# Fitting a nanobody to archaeal ribonuclease P protein component 2

The surface this nanobody covers on archaeal ribonuclease P protein component 2 is mostly helical. Methionines, leucines, alanines and a phenylalanine make much of it hydrophobic, with a few charged and polar residues alongside.

Target sequence: MNGTRPAKTRRRYVVFHVTSDGEFEYEEVSQSIWDMLLRLFGELGVSLMDLRLMEYDEQSGFGILRCTHKTVDAVHAGVSMISNIEGTPVLIDVKKITGSLRKARKVIGELKKQAT

Starting nanobody (VHH): EVQLVESGGGLVQPGGSLTLSCAASGFIFAAGFFAWYRQAPGKKRELVAGISSDGLTLYMDSVKGRFTISRDNAKNSVYLQMNSLRAEDTAVYYCATFVVEGLSLVLVWGQGTLVTVSS

Predicted structure:
Amino acid sequence: MNGTRPAKTRRRYVVFHVTSDGEFEYEEVSQSIWDMLLRLFGELGVSLMDLRLMEYDEQSGFGILRCTHKTVDAVHAGVSMISNIEGTPVLIDVKKITGSLRKARKVIGELKKQAT
Amino acid sequence: EVQLVESGGGLVQPGGSLTLSCAASGFIFAAGFFAWYRQAPGKKRELVAGISSDGLTLYMDSVKGRFTISRDNAKNSVYLQMNSLRAEDTAVYYCATFVVEGLSLVLVWGQGTLVTVSS
């Protein structure tokens, strides 16, 4: 029996920024994202996302979240629903969605230049 | 086959109020996450407010304190009460939800209802 699913999904990378008076560790951000997406979409919904926090820069507040092209709209809405991390108020903005990690990193570089 | 029908849009003066309604059909309403999106001329569709099945609400900063999202499970409906309207709130407003279909979370939204705020 061939149980292997066809590799028809494409990865998407969600560039996001966390605005807050506080700073957060990678694990705190990762946990908040997982908790919110599970709350909104359940384990079945999250299992479809191929979800991974690829990186998060604590000082700048920029991060990159991996998902699929079929689930990226749900991930965008769900991440935007996050209003606190460890009880500290935050605002999370999705800045860009890219088809590769390299492009996502380039986007962050450009956004950091604009913030100078 | 989930269907969403928005209503309640219209022309209002700045500072006015409108209530948008969204009637949902085609699945168990109480299990769904619902959101209002809007799209102004020349702009991307943007999230405005959201409400989870257990009543958690989210508002974008531009509408916080002026808009209230609510749901009525008995009527299979979601509402957006919009107060203190501004010209920049002018947009087509869409009610939306996400449905699992096969290997996808599919965004389902209606045809939208136009809100125009002008003096």

All structures and outcomes here are computed predictions, with no affinity measurements behind them. Residues are numbered sequentially along each chain, not by an antibody scheme.

At the start, the binder's Phe33 in CDR1 rests against target Leu40, Ala77 and Met81. CDR2 meets target Met36, Arg39, Ser80 and Met81, while CDR3 covers target Phe41, Leu44, Lys70, Asp73 and Ala74. Every substitution is in the binder, and each mutant is compared with the reference, the best design so far.

## CDR2 and CDR3 along the target surface

Problem: What happens on changing Gly50 to Asp in CDR2?

Solution: The mutant scores below the starting design, which remains the reference. Gly50 only grazes target Met81, and with Asp there the complex cannot be modelled confidently. A carboxylate may be hard to accommodate in a tight, nonpolar spot.

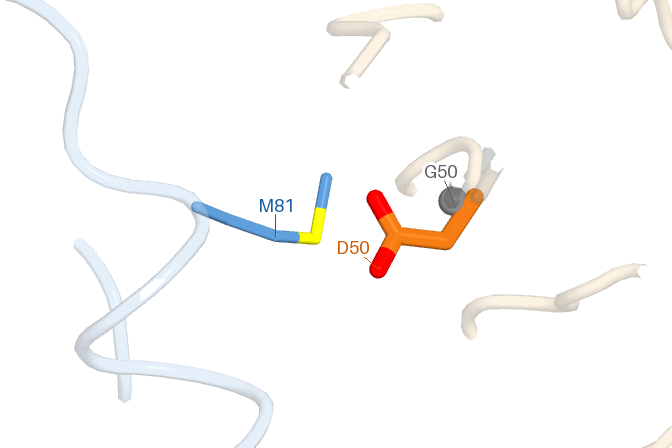
Gly50 to Asp beside target Met81, with the old residue in gray, the new in orange and the target in blue. Throughout, dashed lines are the polar contacts of just the one model drawn; the description keeps to bonds found in a majority of the models.

Problem: How does Ser104 to Trp in CDR3 fare?

Solution: It ranks about level and is not kept. Ser104 lies against target Lys70, and Trp touches both Lys70 and His69. The extra contact brings no evident gain.

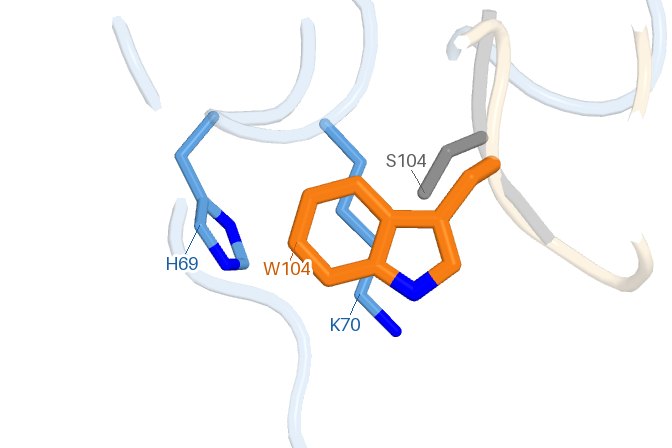
Ser104 to Trp with target His69 and Lys70.

Problem: What does an aromatic ring do in CDR2, with Gly50 to Tyr?

Solution: The modelled interface deteriorates. Glycine's light touch on target Met81 gives way to an uncertain binding mode. Tyr is uncharged, so size may be the difficulty it shares with Asp.

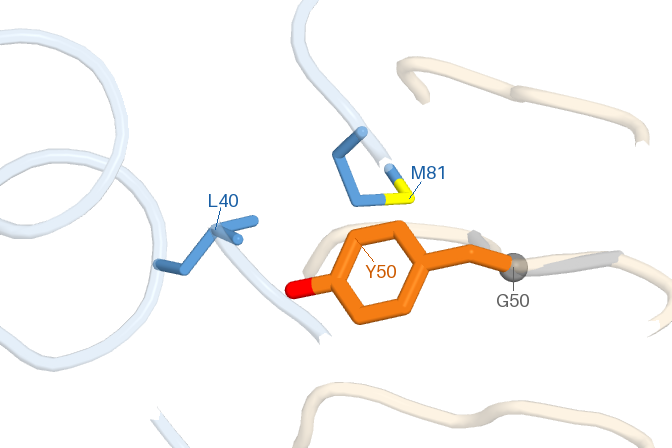
Gly50 to Tyr, laid onto the earlier design's pose, with target Leu40 and Met81.

Problem: How does the aliphatic substitution Gly50 to Leu compare?

Solution: It ranks worse than the reference. Leu is chemically suited to target Met81, yet no reliable pose emerges. Acidic, aromatic and aliphatic side chains all do poorly, which suggests little room or a backbone that needs glycine.

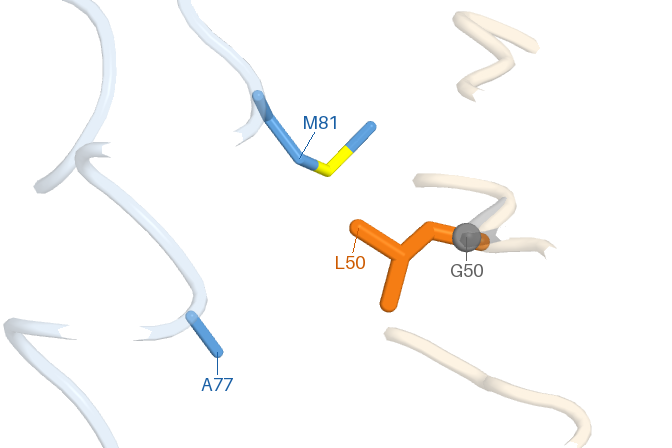
Gly50 to Leu near target Ala77 and Met81.

## The binder's phenylalanines and the surrounding loops

Problem: What follows from Phe98 to Leu in CDR3?

Solution: The mutant scores far below the reference. Phe98 sits against target Phe41, Asp73 and Ala74, whereas the Leu mutant has no dependable placement. Hydrophobicity alone seems insufficient, and the broad, flat ring probably matters.

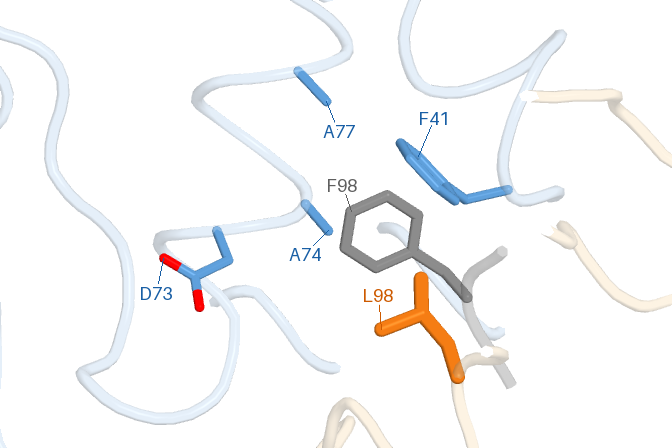
Phe98 to Leu among target Phe41, Asp73, Ala74 and Ala77.

Problem: How do Gly50 to Trp in CDR2 and Val100 to Asp in CDR3 fare together?

Solution: The pair ranks far worse, and its pose is uncertain. Trp may crowd the place where Gly50 brushes target Met81, while Asp puts a charge where Val100 meets target Leu44. Their shares of the loss cannot be separated.

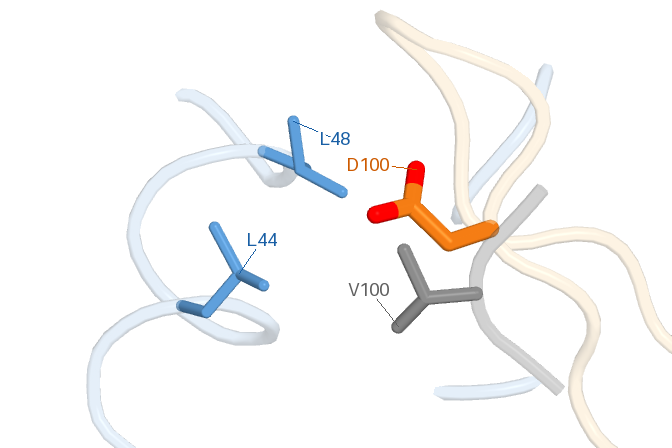
Val100 to Asp with target Leu44 and Leu48.

Problem: What about Phe33 to Met in CDR1 with Phe98 to Ile in CDR3?

Solution: The modelled interface deteriorates sharply. In the reference, Phe33 covers target Leu40, Ala77 and Met81, and Phe98 covers the patch around target Phe41. Without the two rings, no convincing complex is predicted. The change at position 98 might account for this alone, so the importance of Phe33 stays unresolved.

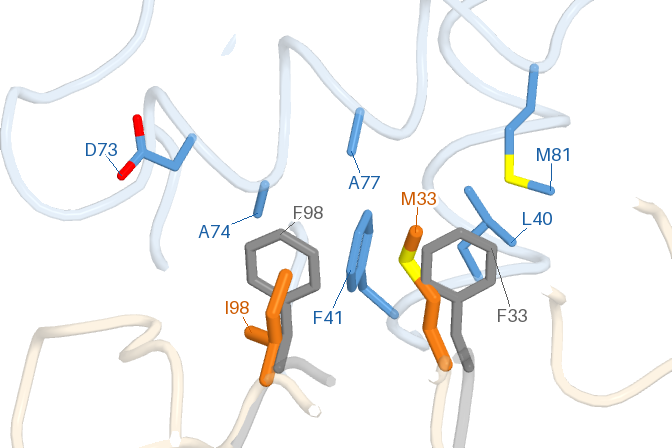
Phe33 to Met and Phe98 to Ile with target Leu40, Phe41, Ala74, Ala77 and Met81.

Problem: What if Ser52 to Ala in CDR2 accompanies Phe98 to Leu?

Solution: This mutant underperforms heavily in silico. Ser52 only skims target Leu40 in the reference, and the mutant cannot be placed with confidence. Phe98 to Leu behaves similarly alone, so Ala52 evidently offers no rescue.

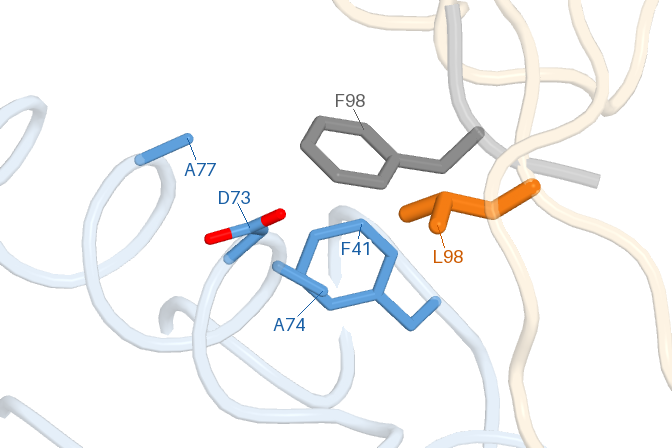
Phe98 to Leu facing target Phe41, Asp73, Ala74 and Ala77.

## Aliphatic and charged contacts in CDR2 and CDR3

Problem: What is the effect of Leu56 to Gly in CDR2?

Solution: It scores below the reference. Leu56 leans on target Met36, and removing its side chain leaves the pose in doubt. Lost packing and a more flexible loop could both contribute.

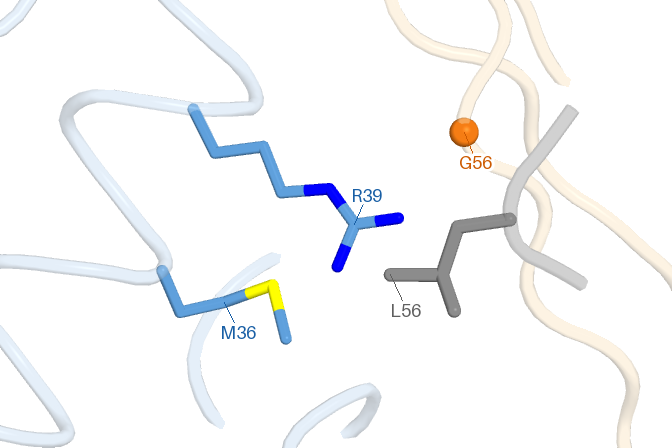
Leu56 to Gly near target Met36 and Arg39.

Problem: How does an exchange of isomers, Leu56 to Ile, turn out?

Solution: The mutant ranks worse. Ile contacts target Arg39 and Met81 but gives up Met36. Branching closer to the backbone may keep it from reaching that methionine.

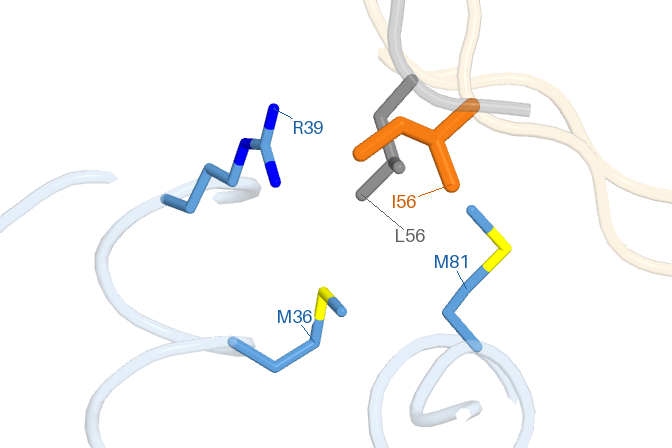
Leu56 to Ile with target Met36, Arg39 and Met81.

Problem: What comes of Leu58 to Ile in CDR2 plus Leu105 to Ser in CDR3?

Solution: The result falls far below the reference, without a trustworthy pose. Leu58 originally touches target Ser80 and Met81, and Leu105 lies against target Phe41 and Ala74. A small, polar Ser would plausibly leave the latter patch poorly covered, though neither substitution is tested alone.

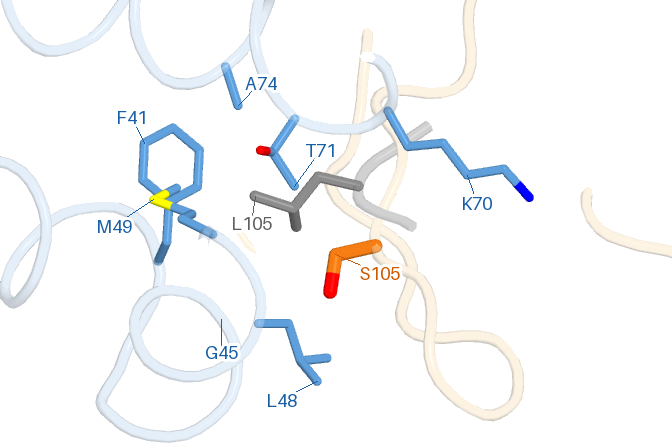
Leu105 to Ser amid target residues including Phe41, Leu48, Met49 and Ala74.

Problem: And if Leu58 to Ile is paired with Val100 to Tyr in CDR3?

Solution: The ranking is essentially unchanged, so the reference stays. Ile58 keeps target Met81 but loses Ser80. Tyr100 retains valine's contact with target Leu44, adds Gly45 and Leu48, and hydrogen-bonds to the target backbone at Phe41 and Gly45. Binder Leu105 also gains a backbone-to-backbone hydrogen bond with target Lys70. Gains and losses may cancel. That Ile58 is tolerated here points toward Ser105 as the previous mutant's main liability.

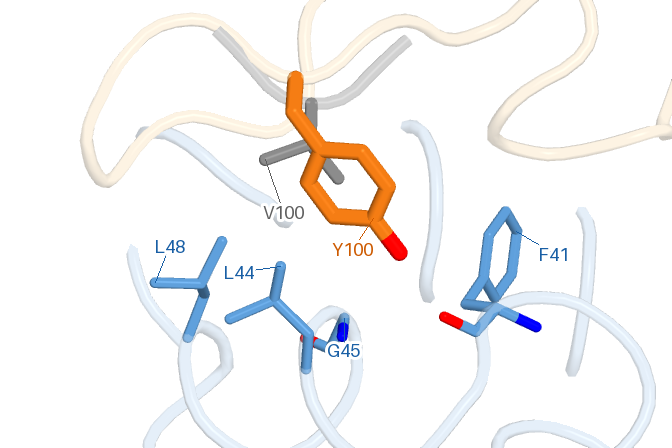
Val100 to Tyr with target Phe41, Leu44, Gly45 and Leu48.

Problem: How does Asp54 to Asn in CDR2 perform?

Solution: It underperforms in silico. Asp54 forms a salt bridge with target Arg39, while the Asn mutant has no well-defined pose. The two side chains are nearly the same shape, so the negative charge is probably what counts.

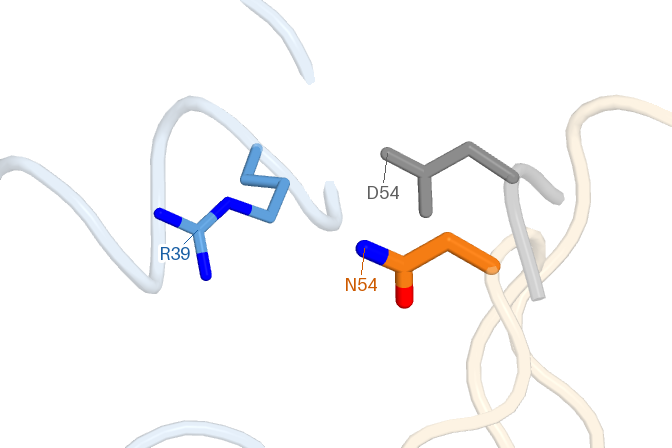
Asp54 to Asn opposite target Arg39.

Problem: Where does Leu56 to Lys in CDR2 with Leu103 to Ile in CDR3 rank?

Solution: It ranks worse, and its placement is unreliable. In the reference, Leu56 meets target Met36 and Leu103 just reaches target Leu48. Lys could be repelled by nearby target Arg39, but a cost from Ile103 cannot be excluded.

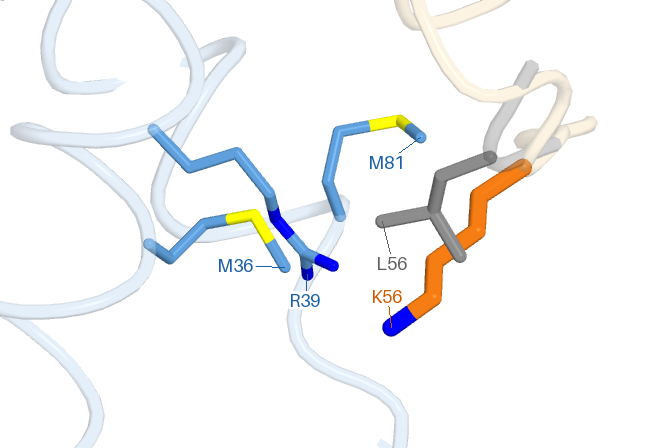
Leu56 to Lys near target Met36, Arg39 and Met81.

Problem: What does Leu56 to Val do?

Solution: The modelled interface deteriorates. Val touches target Met81 in place of Met36. This echoes Ile and supports the inference that position 56 needs enough nonpolar reach to meet target Met36.

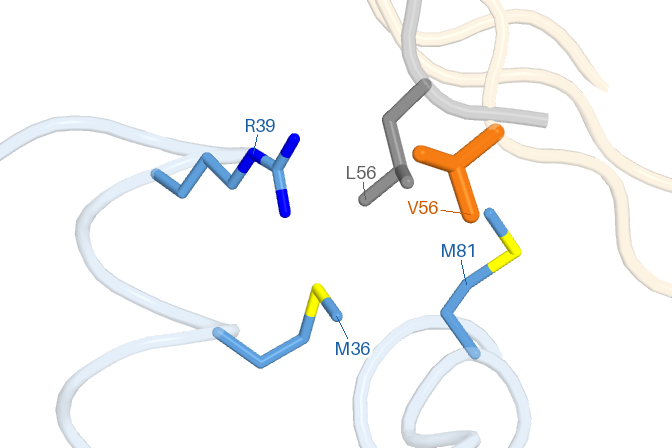
Leu56 to Val beside target Met36, Arg39 and Met81.

Problem: How do two CDR3 substitutions, Val100 to Ile and Ser104 to Asp, fare together?

Solution: The mutant outperforms the reference in silico and replaces it, carrying both substitutions forward. Ile100 keeps target Leu44 and, with one more carbon, reaches Leu48. Asp104 stays against target Lys70 and adds a salt bridge that Ser cannot form. Binder Leu107 also gains contact with target Asp73. Fuller packing and charge pairing are both plausible causes, and neither is isolated.

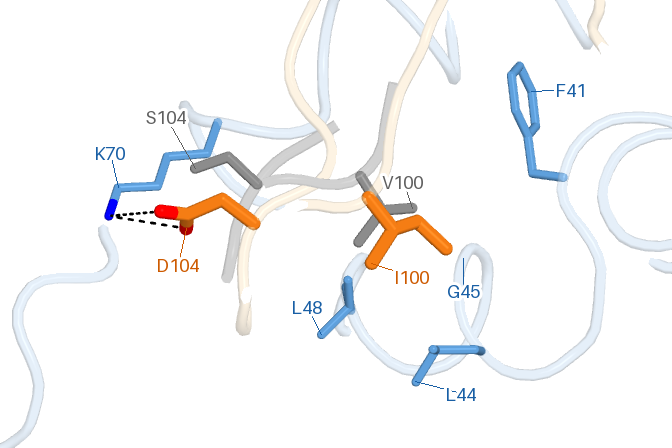
Val100 to Ile and Ser104 to Asp with target residues including Leu44, Leu48 and Lys70.

## CDR2 around target Met81

Problem: On this reference, what follows from Ser52 to Trp and Leu58 to Phe in CDR2?

Solution: The mutant ranks far worse. Ser52 has only glancing contact with target Leu40 and Met81, whereas Trp presses on both, plus Met36 and Arg39. Phe58 keeps target Met81 but loses Ser80, and binder framework residue Leu47 gains target Met81. Meanwhile, binder Phe33 loses target Phe41 and Ala77, and binder Leu56 loses target Met36. The added bulk appears to make its contacts at the expense of existing ones.

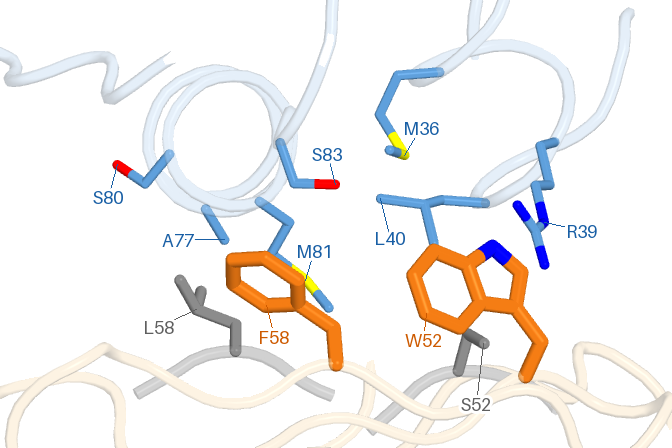
Ser52 to Trp and Leu58 to Phe with target Met36, Arg39, Leu40, Ser80 and Met81.

Problem: What happens with Leu58 to Asn?

Solution: The modelled interface improves greatly, and this mutant becomes the reference. Leu simply rests on target Ser80 and Met81. Asn keeps the Met81 contact and hydrogen-bonds to the backbone of Ser80. Its amide likely satisfies a polar group that leucine can only cover.

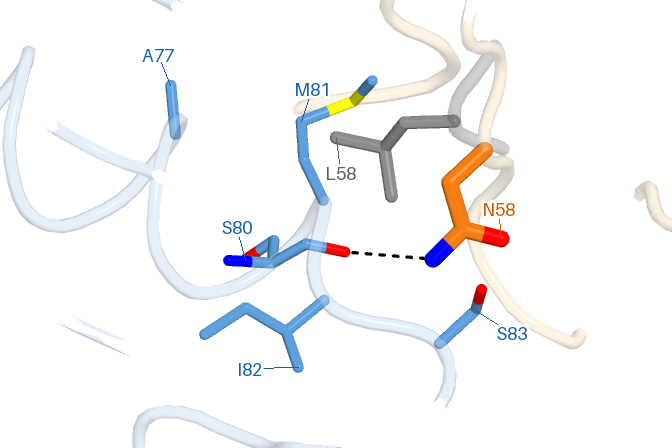
Leu58 to Asn with target Ser80, Met81 and their neighbours.

Problem: How does Leu56 to Phe compare?

Solution: It scores about the same, and Leu is retained. Both side chains contact target Met36, Arg39 and Met81 in this background, consistent with a need to reach Met36. Binder Asn58 gains a hydrogen bond to the target Met81 backbone, while binder Phe33 and Leu47 lose target Ala77, perhaps offsetting it.

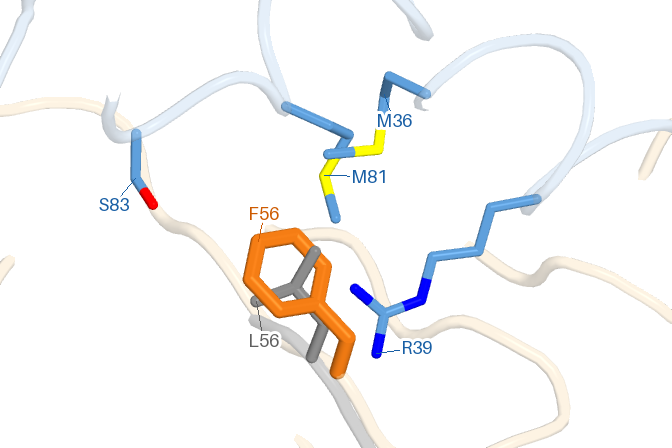
Leu56 to Phe with target Met36, Arg39, Met81 and Ser83.

## The interface as a whole

The best design combines Leu58 to Asn, Val100 to Ile and Ser104 to Asp. It ranks far better than the start, and its interface is predicted with confidence.

Final nanobody: EVQLVESGGGLVQPGGSLTLSCAASGFIFAAGFFAWYRQAPGKKRELVAGISSDGLTNYMDSVKGRFTISRDNAKNSVYLQMNSLRAEDTAVYYCATFVIEGLDLVLVWGQGTLVTVSS

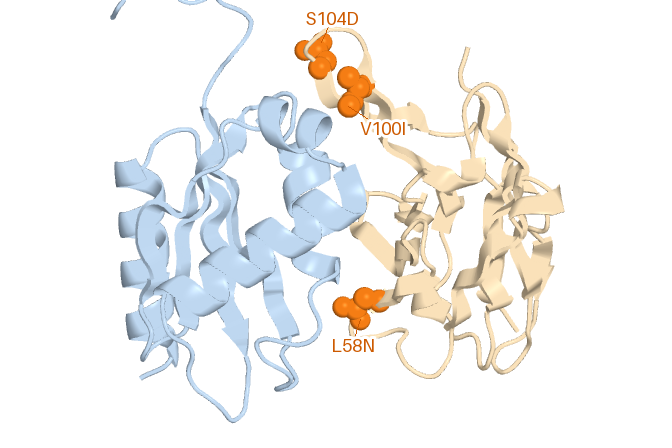
The final complex, with the target in pale blue, the binder in pale orange and the side chains that differ from the start as orange spheres.

The predictions favor hydrophobic cover for the target's helices. Binder Phe98 meets target Phe41, Asp73, Ala74 and Ala77, and Leu is a poor substitute for its ring. Binder Phe33 and Leu105 share this surface, and Ile100 reaches target Leu44 and Leu48, although the evidence for these three comes only from paired substitutions. Binder position 56 does best with Leu or Phe, which reach target Met36.

They also favor polar side chains with specific partners: binder Asn58 with the target Ser80 backbone, binder Asp54 with target Arg39 and, less certainly, binder Asp104 with target Lys70. They disfavor replacing Gly50, neutralizing Asp54, putting short or beta-branched residues at position 56, and adding aromatic bulk at positions 52 and 58 together.